The target is a sulfhydryl oxidase from Iridoviridae, possibly a single domain of it.

Target sequence: MYARANELYQQPIEVKVTTTTQGSSYDPDAFGPAFWFTFHNATTTYPNRPTIFVQDGMKKIIGNMPLLIPCLACKEHFFAFLKTVDLDQATSSRENLFKFFVDAHNYVNRRFMKPEMSLSDAKKMYGFDKPGVGSMVRITYS

Starting nanobody, numbered sequentially rather than by an antibody scheme: QVQLVESGGGLVQAGGSLRLSCAASGSTFSEMSMGWYRQAPGKQRELVAAITFLGKLRYADSVKGRFTLSRDNAKNTVYLQMNSLKPEDTAVYYCNVFYRRSYWGQGTQVTVSS

The two are predicted to dock like this:
Amino acid sequence: MYARANELYQQPIEVKVTTTTQGSSYDPDAFGPAFWFTFHNATTTYPNRPTIFVQDGMKKIIGNMPLLIPCLACKEHFFAFLKTVDLDQATSSRENLFKFFVDAHNYVNRRFMKPEMSLSDAKKMYGFDKPGVGSMVRITYS
Amino acid sequence: QVQLVESGGGLVQAGGSLRLSCAASGSTFSEMSMGWYRQAPGKQRELVAAITFLGKLRYADSVKGRFTLSRDNAKNTVYLQMNSLKPEDTAVYYCNVFYRRSYWGQGTQVTVSS
């Protein structure tokens, strides 16, 4: 249960699911919120000092993430973005991994002419500074 | 590398129209997301209109129904048709193109007098 003093930093993560028949599930506006929620939320549980085994596993996950994107042009753009990334640095710590996913999300938002989010605001949204607790989630169907 | 040439700004009476254009040079125009931002003195730069590399149009609420963005792939150019102009539309308008990174035009002044 969230305390009153924590309301500004403990707000639920919003996941909006589009249920209209006029939209495609392959539209980035449809799948994007769930896609990014999954990764931003997951990276808050990454070790501060990962073992080589964990780090190698995460590099393989990131390197192949575009295969999970149901938009061909989006896949190609994300693969191109990944060629510019130092994956050893990105996967070297929990903070670096979280920062990488914020940077990746902002790159994609720039491509779609959408607002970027600062690292600080993202950390507040996903509870980065409160490890092991998790965040409340609100799923909204529309 | 992408180079941008903006044109079409100027001074216009309220209720009038202007057409901004932004020509892009570079290799993959159809893979670019393109749009217009504006910045009035003392304010943050804001999105006015954009067309994504997937063809989706985005407009600021303040300009919907008055501004129309279009793209001519043969000329590597986007156009912003601005109708029913208001003094509140007065700003420097910047062309923005995104292809792996962001490219900005030099800005063109639009001034709408009462």
């Amino acid at each position: 249960m969230y305390a009153r003093a924590n309301e500004l930093y403990q707000q639920p993560i919003e996941v909006k699911v589009t249920t209209t028949t006029q939209g495609s599930s392959y539209d980035p506006d449809a799948f994007g919120p769930a896609f990014w929620f999954t990764f931003h939320n997951a990276t808050t549980t990454y070790p501060n000092r990962p073992t080589i085994f964990v780090q190698d596993g995460m590099k393989k996950i990131i390197g192949n993430m575009p295969l999970l994107i149901p938009c061909l042009a989006c896949k190609e753009h994300f693969f191109a973005f990944l060629k510019t990334v130092d994956l050893d640095q990105a996967t070297s710590s929990r903070e670096n991994l979280f920062k990488f996913f914020v940077d990746a999300h902002n790159y994609v938002n720039r491509r779609f002419m959408k607002p970027e989010m600062s690292l600080s605001d993202a950390k507040k949204m996903y509870g980065f500074d409160k490890p092991g607790v998790g965040s409340m989630v609100r799923i909204t169907y529309s | 590398q992408v180079q941008l040439v903006e044109s079409g700004g100027g001074l216009v009476q309220a209720g009038g129209s202007l057409r901004l254009s932004c020509a892009a040079s570079g290799s993959t125009f159809s893979e670019m997301s393109m749009g217009w931002y504006r910045q009035a003195p003392g304010k943050q730069r804001e999105l006015v209109a954009a067309i994504t590399f997937l063809g989706k149009l985005r407009y600021a609420d303040s300009v919907k129904g008055r501004f129309t963005l279009s793209r001519d792939n043969a000329k590597n150019t986007v156009y912003l048709q601005m109708n029913s102009l208001k003094p509140e539309d007065t700003a420097v308008y910047y062309c923005n193109v995104f292809y792996r990174r962001s490219y900005w035009g030099q800005g063109t002044q639009v001034t709408v007098s009462s």

Every structure and every change in binding described here is a computed prediction, not a measurement.

## Trial 1: Position 100

What happens when the binder's CDR3 takes the swap Arg100 to Tyr? It is predicted to boost binding, and this design becomes the incumbent, the one that further swaps build on. The arginine only grazes the target's Tyr107. The tyrosine rests against the target's His77 and Ala80 and makes a backbone hydrogen bond to Tyr107. A neutral ring probably suits this helical surface better than a flexible, charged chain.

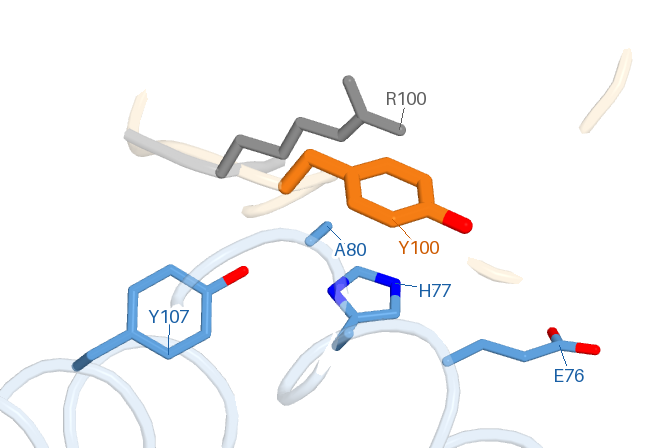
Arg100 (gray) to Tyr (orange), with the target's Glu76, His77, Ala80 and Tyr107 in blue. Only one of the repeated predictions is pictured each time, with dashes for its possible hydrogen bonds; the text counts only contacts that most of the models share.

## Trial 2: Position 34

Does Met34 to Ile in CDR1 matter? Predicted binding stays about the same, so the incumbent stands. Both hydrophobic residues merely brush the target's Met113, leaving little contact to gain or lose.

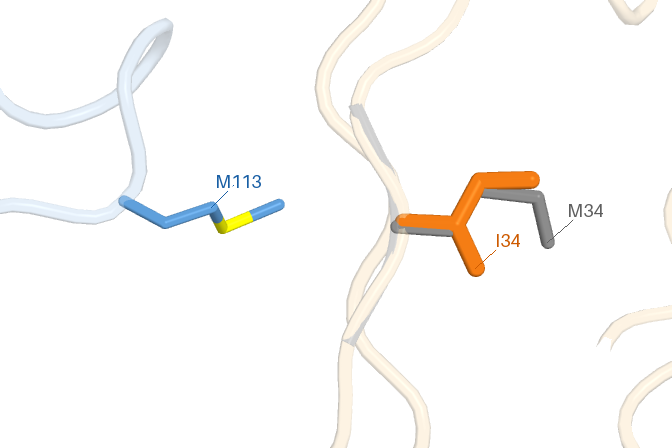
Met34 to Ile, beside the target's Met113.

## Trial 3: Positions 33, 54, 58 and 98

How do Ser33 to Glu, Leu54 to Ile, Arg58 to Leu and Phe98 to Glu fare together? The set is computed to be strongly unfavorable and is dropped.

No reliable bound structure emerges, so the old contacts are the only guide. Binder Ser33 hydrogen-bonds to the backbone of target Arg111, Leu54 lies against target Pro28 and Phe112, and Arg58 forms a salt bridge with target Asp29. Phe98 covers the target's Tyr107, Arg110 and Arg111. Glutamate might seem a natural partner for those arginines, but it cannot offer a ring's flat surface. Any of the swaps could contribute.

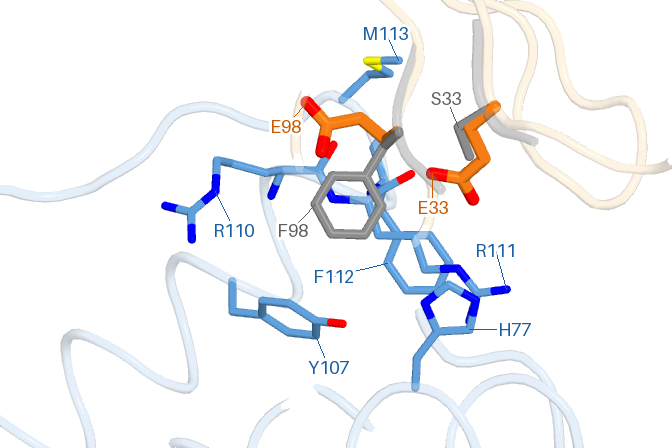
Phe98 to Glu and Ser33 to Glu, overlaid on the incumbent's pose near the target's Tyr107, Arg110, Arg111 and Met113.

## Trial 4: Position 53

What does one added hydroxyl do, as in Phe53 to Tyr in CDR2? It is predicted to diminish binding, and the incumbent keeps phenylalanine. Either ring sits against the target's Ala73, Arg111 and Phe112, and tyrosine even adds a hydrogen bond to Arg111. The contacts do not explain the loss.

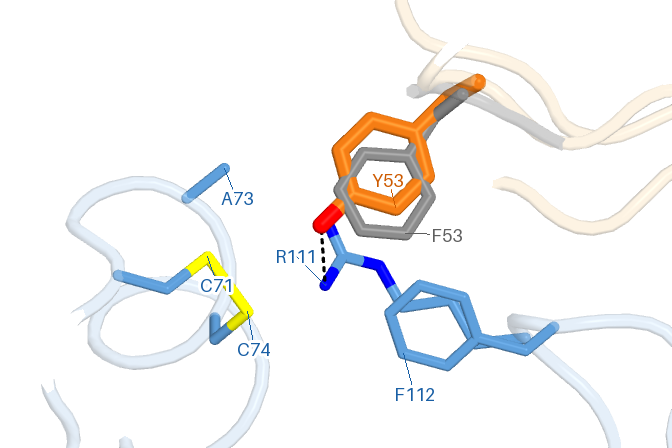
Phe53 to Tyr, with the target's Ala73, Arg111 and Phe112.

## Trial 5: Positions 34, 54, 100 and 102

What comes of combining Met34 to Val, Leu54 to Arg, Tyr100 to Asp and Ser102 to Asp? Predicted binding diminishes sharply, and none is kept.

Binder positions 34 and 54 retain their contacts. Asp100 gives up the tyrosine's hold on target His77 and Ala80, along with the bond to Tyr107. Asp102 gains a salt bridge with target Arg110. Elsewhere, new hydrogen bonds reach target Arg110 and Arg111, while binder Phe53 trades target Ala73 for His77 and binder Asn96 leaves target Met113. Losing the ring at 100 is a plausible cause, though it is not tested alone.

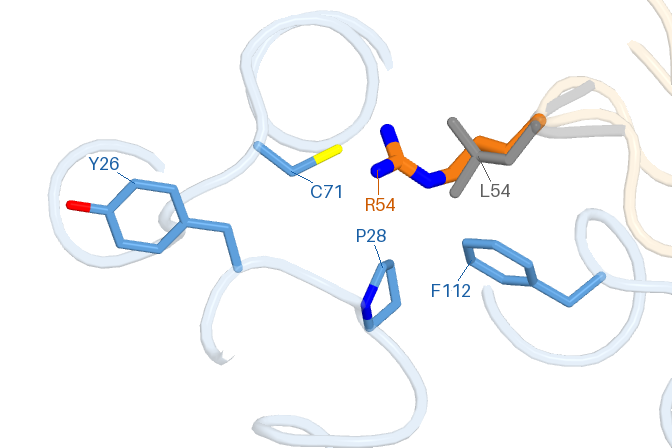
Leu54 to Arg, with the target's Tyr26, Pro28, Cys71 and Phe112.

## Trial 6: Positions 34, 53, 98 and 102

How does the binder respond to Met34 to Leu, Phe53 to Leu, Phe98 to Tyr and Ser102 to Met? The combination is computed to be highly unfavorable, so the incumbent stays.

The variant cannot be placed on the target with confidence. In the incumbent, Met34 and Ser102 hardly reach the target, whereas Phe53 and Phe98 both press on its Arg111 and neighboring residues. Altering both rings may disturb that fit, even with no change in charge.

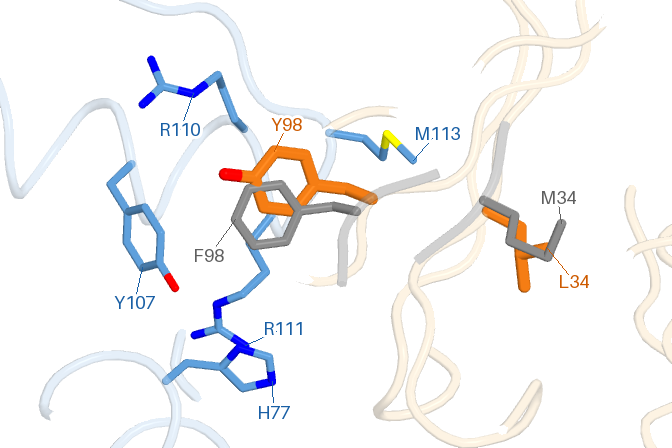
Phe98 to Tyr and Met34 to Leu, with the target's Tyr107, Arg110, Arg111 and Met113.

## Trial 7: Positions 28, 34, 53 and 54

What about Thr28 to Asp and Met34 to Ile in CDR1, with Phe53 to Tyr and Leu54 to Pro in CDR2? Together they are predicted to boost binding, and all four enter the incumbent.

Binder position 28 has no lasting contact before or after, and 34 still skims target Met113. Pro54 gives up leucine's contacts with target Pro28 and Phe112, while the ring at 53 now also reaches target Cys71. The binder's Leu47 and Thr52 settle against Met113 as its Ser33 leaves that residue. Binder Arg58 loses its salt bridge with target Asp29 but escapes the like charge of target Lys114, and binder Glu31 approaches the like charge of target Glu76.

Alone, Ile34 is computed to be neutral and Tyr53 unfavorable, so the setting appears to matter. Proline restricts the backbone and may reseat CDR2, but no single swap can take the credit.

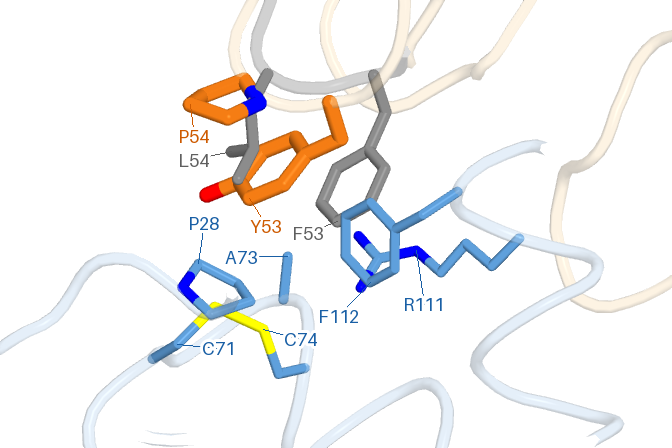
Phe53 to Tyr and Leu54 to Pro, with the target's Pro28, Cys71, Ala73 and Phe112.

## Trial 8: Position 35

What is the effect of Gly35 to Arg at the end of CDR1? It is predicted to diminish binding greatly and is discarded. The glycine lightly touches the target's Met113, and the variant yields no dependable complex. A long, charged side chain probably lacks room where the binder closes around that methionine.

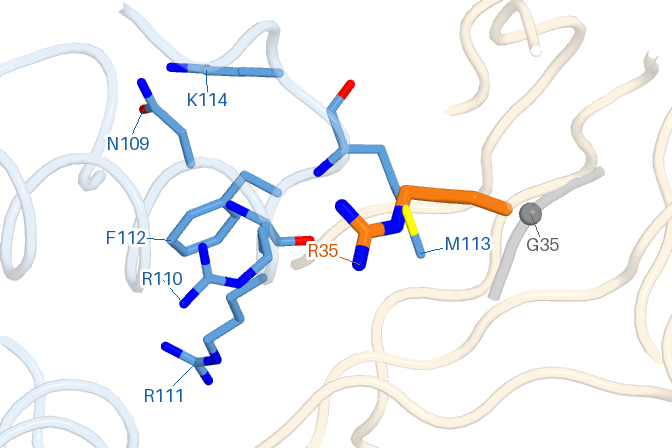
Gly35 to Arg, overlaid on the incumbent's pose beside the target's Asn109 through Lys114.

## Trial 9: Positions 31, 35, 53 and 100

Where do Glu31 to Asp, Gly35 to Ala, Tyr53 to Asp and Tyr100 to Lys lead? The result is computed to be very unfavorable, leaving the incumbent in place.

The new contacts are uncertain, but two well-used rings are gone: Tyr53 from the target's Cys71, Ala73, Arg111 and Phe112, and Tyr100 from its Glu76, His77 and Ala80. Charged side chains likely replace them poorly. Ala35 may also crowd target Met113, and Asp31 keeps the negative charge that lay near target Glu76.

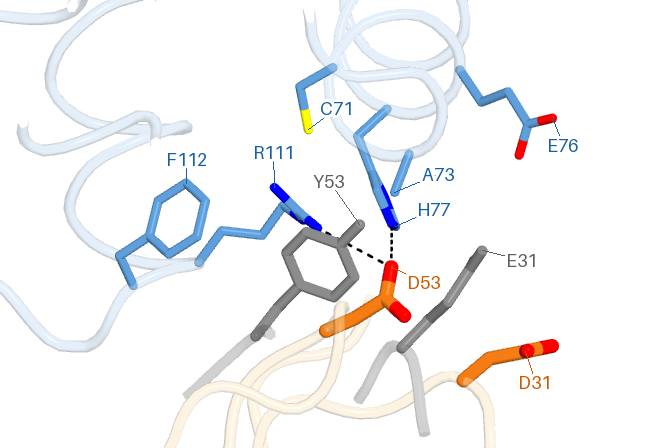
Tyr53 to Asp and Glu31 to Asp, with the target's Cys71, Ala73, Glu76 and Phe112.

## Trial 10: Position 96

How does Asn96 to Tyr at the base of CDR3 turn out? The swap is computed to be favorable and joins the incumbent. Like the asparagine, the tyrosine lies against the target's Met113, but it also hydrogen-bonds to the backbone of target Arg110. Its length probably lets it offer a ring to the methionine while reaching a polar partner.

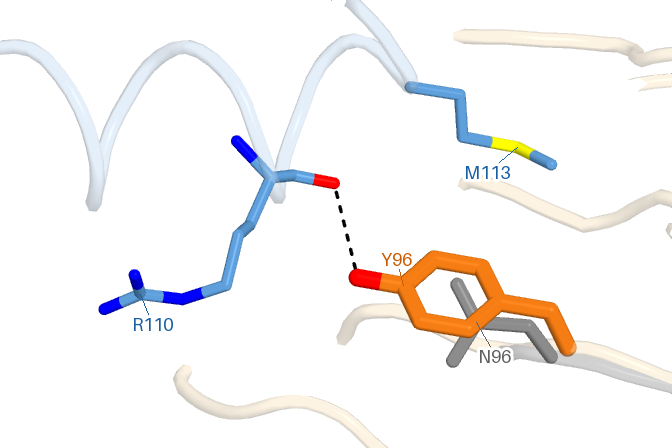
Asn96 to Tyr, with the target's Arg110 and Met113.

## Trial 11: Position 102

Does Ser102 to Asp in CDR3 help or hurt on its own? It is predicted to diminish binding, so serine stays. Serine scarcely meets the target's Arg110, while aspartate forms a salt bridge with it. The contacts therefore leave the decline unexplained, although an ion pair does not always repay the cost of stripping water from its charges.

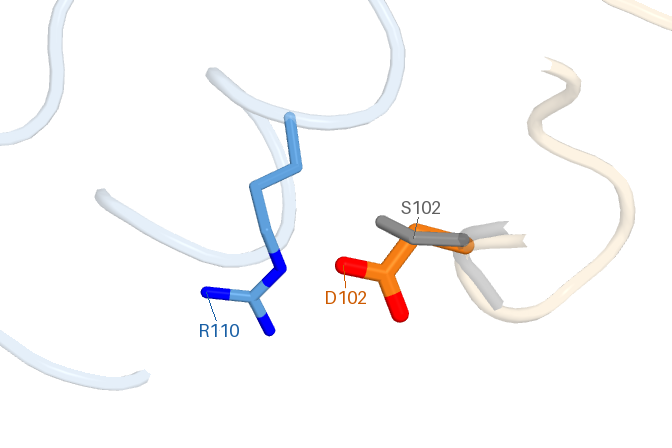
Ser102 to Asp, beside the target's Arg110.

## Trial 12: Positions 33, 53, 96 and 99

What if four hydroxyls go at once, through Ser33 to Gly, Tyr53 to Phe, Tyr96 to Ile and Tyr99 to Phe? Modelled binding diminishes steeply, and the set is rejected.

There is no trustworthy structure to inspect. In the incumbent, Ser33 and Tyr96 hydrogen-bond to the target backbone at Arg111 and Arg110, respectively, and losing those anchors could explain the fall. Tyr53 contributes packing, while Tyr99 only brushes target His77.

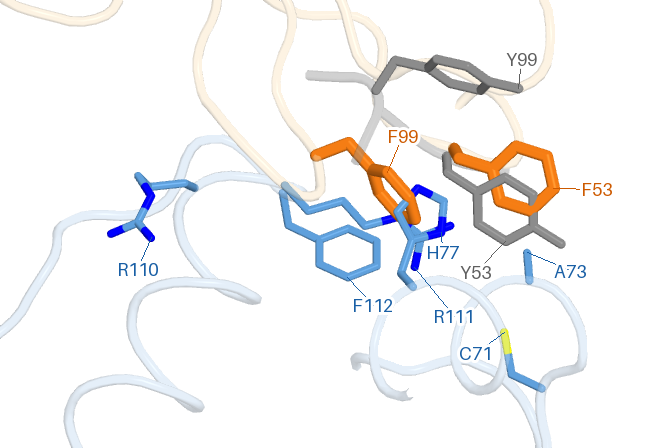
Tyr53 to Phe and Tyr99 to Phe, overlaid on the incumbent's pose near the target's Cys71, Ala73, His77 and Phe112.

## Trial 13: Position 99

What does Tyr99 to Phe in CDR3 do by itself? Computed binding is essentially unchanged, and the incumbent is retained. Both rings make only glancing contact with the target's His77. This suggests that the previous loss depends on the other swaps.

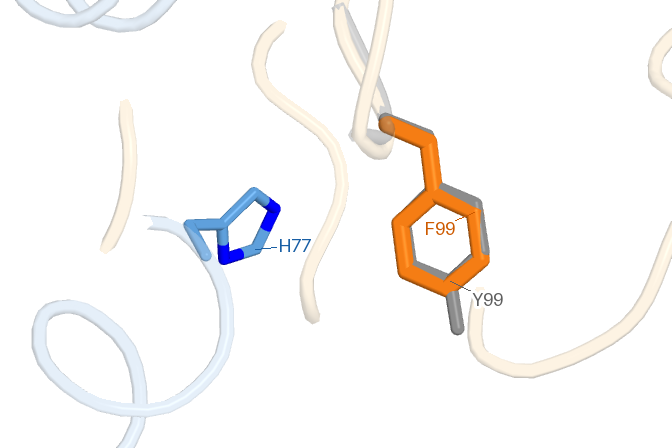
Tyr99 to Phe, beside the target's His77.

## Trial 14: Positions 35, 53, 58 and 100

How do Gly35 to Val, Tyr53 to Gly, Arg58 to Lys and Tyr100 to Pro compare with the incumbent? They are computed to be strongly unfavorable as a group and are not adopted.

No convincing binding arrangement remains. The swaps remove the rings that cover target Ala73 and His77, add bulk near target Met113, and replace an arginine that bonds to the target backbone at Phe112 and Met113. Proline also lacks a backbone NH and may distort CDR3. These effects cannot be separated.

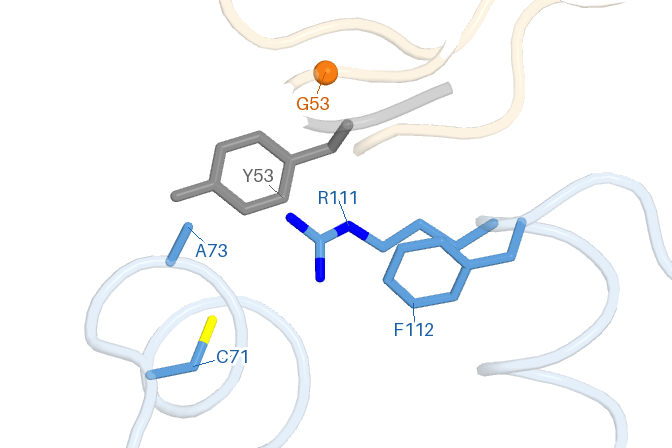
Tyr53 to Gly, overlaid on the incumbent's pose with the target's Cys71, Ala73, Arg111 and Phe112.

## Trial 15: Positions 33, 53, 96 and 98

What follows from Ser33 to Gly, Tyr53 to Ser, Tyr96 to Phe and Phe98 to Met? This set is predicted to diminish binding by a wide margin, and the incumbent holds.

With the variant's placement unresolved, the cause can only be inferred. Positions 33 and 96 lose hydroxyls able to bond to the target backbone. Serine is much smaller than the ring at 53, and methionine may not match Phe98's spread over the target's His77, Tyr107, Arg110 and Arg111.

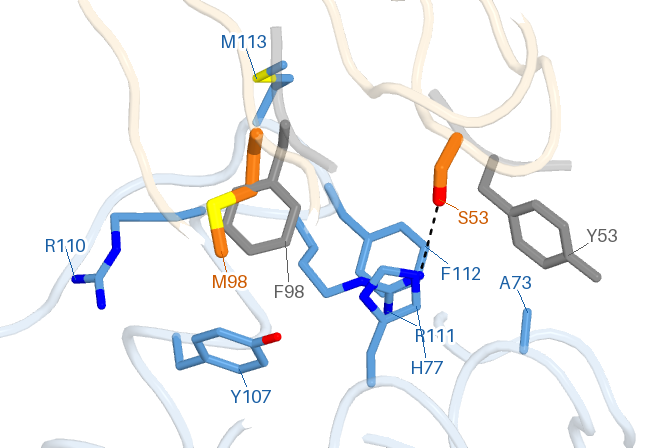
Phe98 to Met and Tyr53 to Ser, with the target's Ala73, His77, Tyr107, Arg111 and Phe112.

## Trial 16: Position 102

How does a neutral amide fare, with Ser102 to Asn? It is computed to be unfavorable and is set aside. Both residues just graze the target's Arg110, so the contacts give no reason. Taken with aspartate, the result hints that this CDR3 position prefers a small side chain.

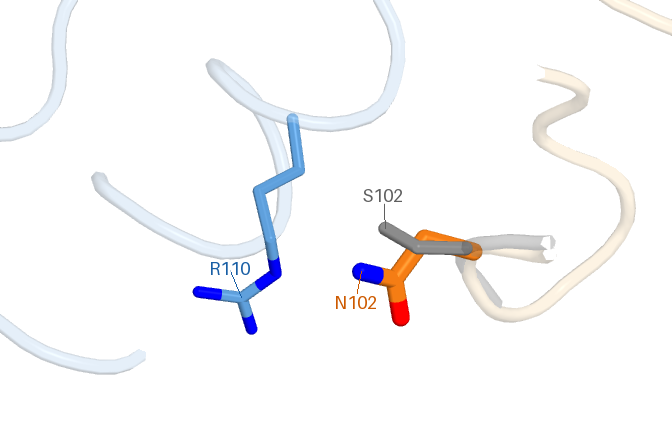
Ser102 to Asn, beside the target's Arg110.

## Trial 17: Positions 53, 96, 100 and 102

What is the joint effect of Tyr53 to Phe, Tyr96 to Gln, Tyr100 to Phe and Ser102 to Thr? Predicted binding is greatly diminished, and the incumbent remains.

Phe53 keeps target Ala73 but exchanges Cys71 and Phe112 for Arg111. Gln96 still meets target Met113 but lacks the bond to Arg110. Phe100 stays against target His77 and Ala80, yet the backbone hydrogen bonds to His77 and Tyr107 disappear. Thr102, like serine, hardly touches target Arg110. Several modest changes seem to add up to a poorer fit.

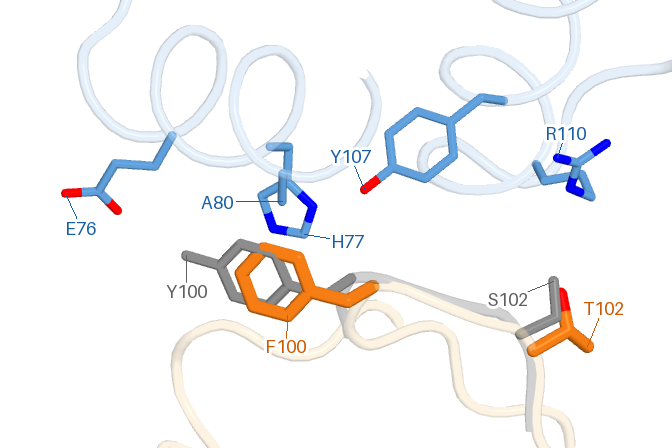
Tyr100 to Phe and Ser102 to Thr, with the target's His77, Ala80, Tyr107 and Arg110.

## What the predictions favor

The best design comes from trial 10 and is predicted to bind far better than the start, with a confidently modelled interface. It carries Thr28 to Asp, Met34 to Ile, Phe53 to Tyr, Leu54 to Pro, Asn96 to Tyr and Arg100 to Tyr.

Its sequence: QVQLVESGGGLVQAGGSLRLSCAASGSDFSEMSIGWYRQAPGKQRELVAAITYPGKLRYADSVKGRFTLSRDNAKNTVYLQMNSLKPEDTAVYYCYVFYYRSYWGQGTQVTVSS

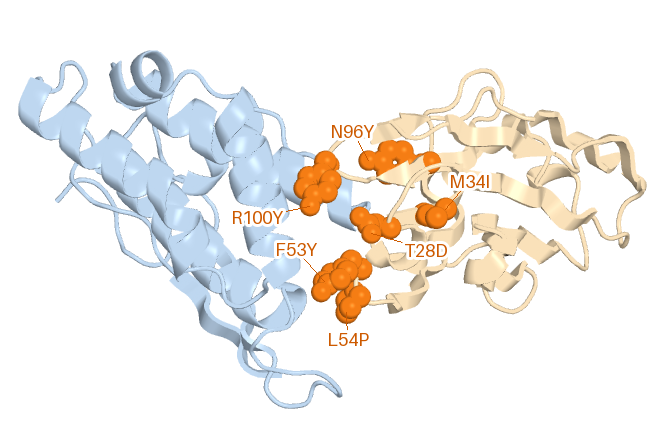
The whole final complex, with the target pale blue, the binder pale orange and side chains that differ from the start as orange spheres.

The predictions favor aromatic rings against the target's helices, together with hydrogen bonds to its backbone from Arg110 to Met113. The clearest evidence is for binder Tyr100, on target His77 and Ala80, and binder Tyr96, spanning target Met113 and Arg110. Binder Phe98 and a ring at 53 also appear important, though those rings are removed only alongside other swaps. Tyrosine at 53 is favored only in company with Asp28, Ile34 and Pro54.

In the modelled complex, the binder's Tyr37, Leu47, Ala50 and Thr52 give target Met113 a largely nonpolar seat. Binder Ser33 and Arg58 supply polar groups for the target backbone, and binder Lys56 pairs its positive charge with target Asp27 and Asp29.

The predictions argue for keeping the binder's Gly35 and Ser102 small, and against replacing its interface rings with charged or tiny residues. They also caution against choosing a swap solely because it adds a salt bridge or hydrogen bond.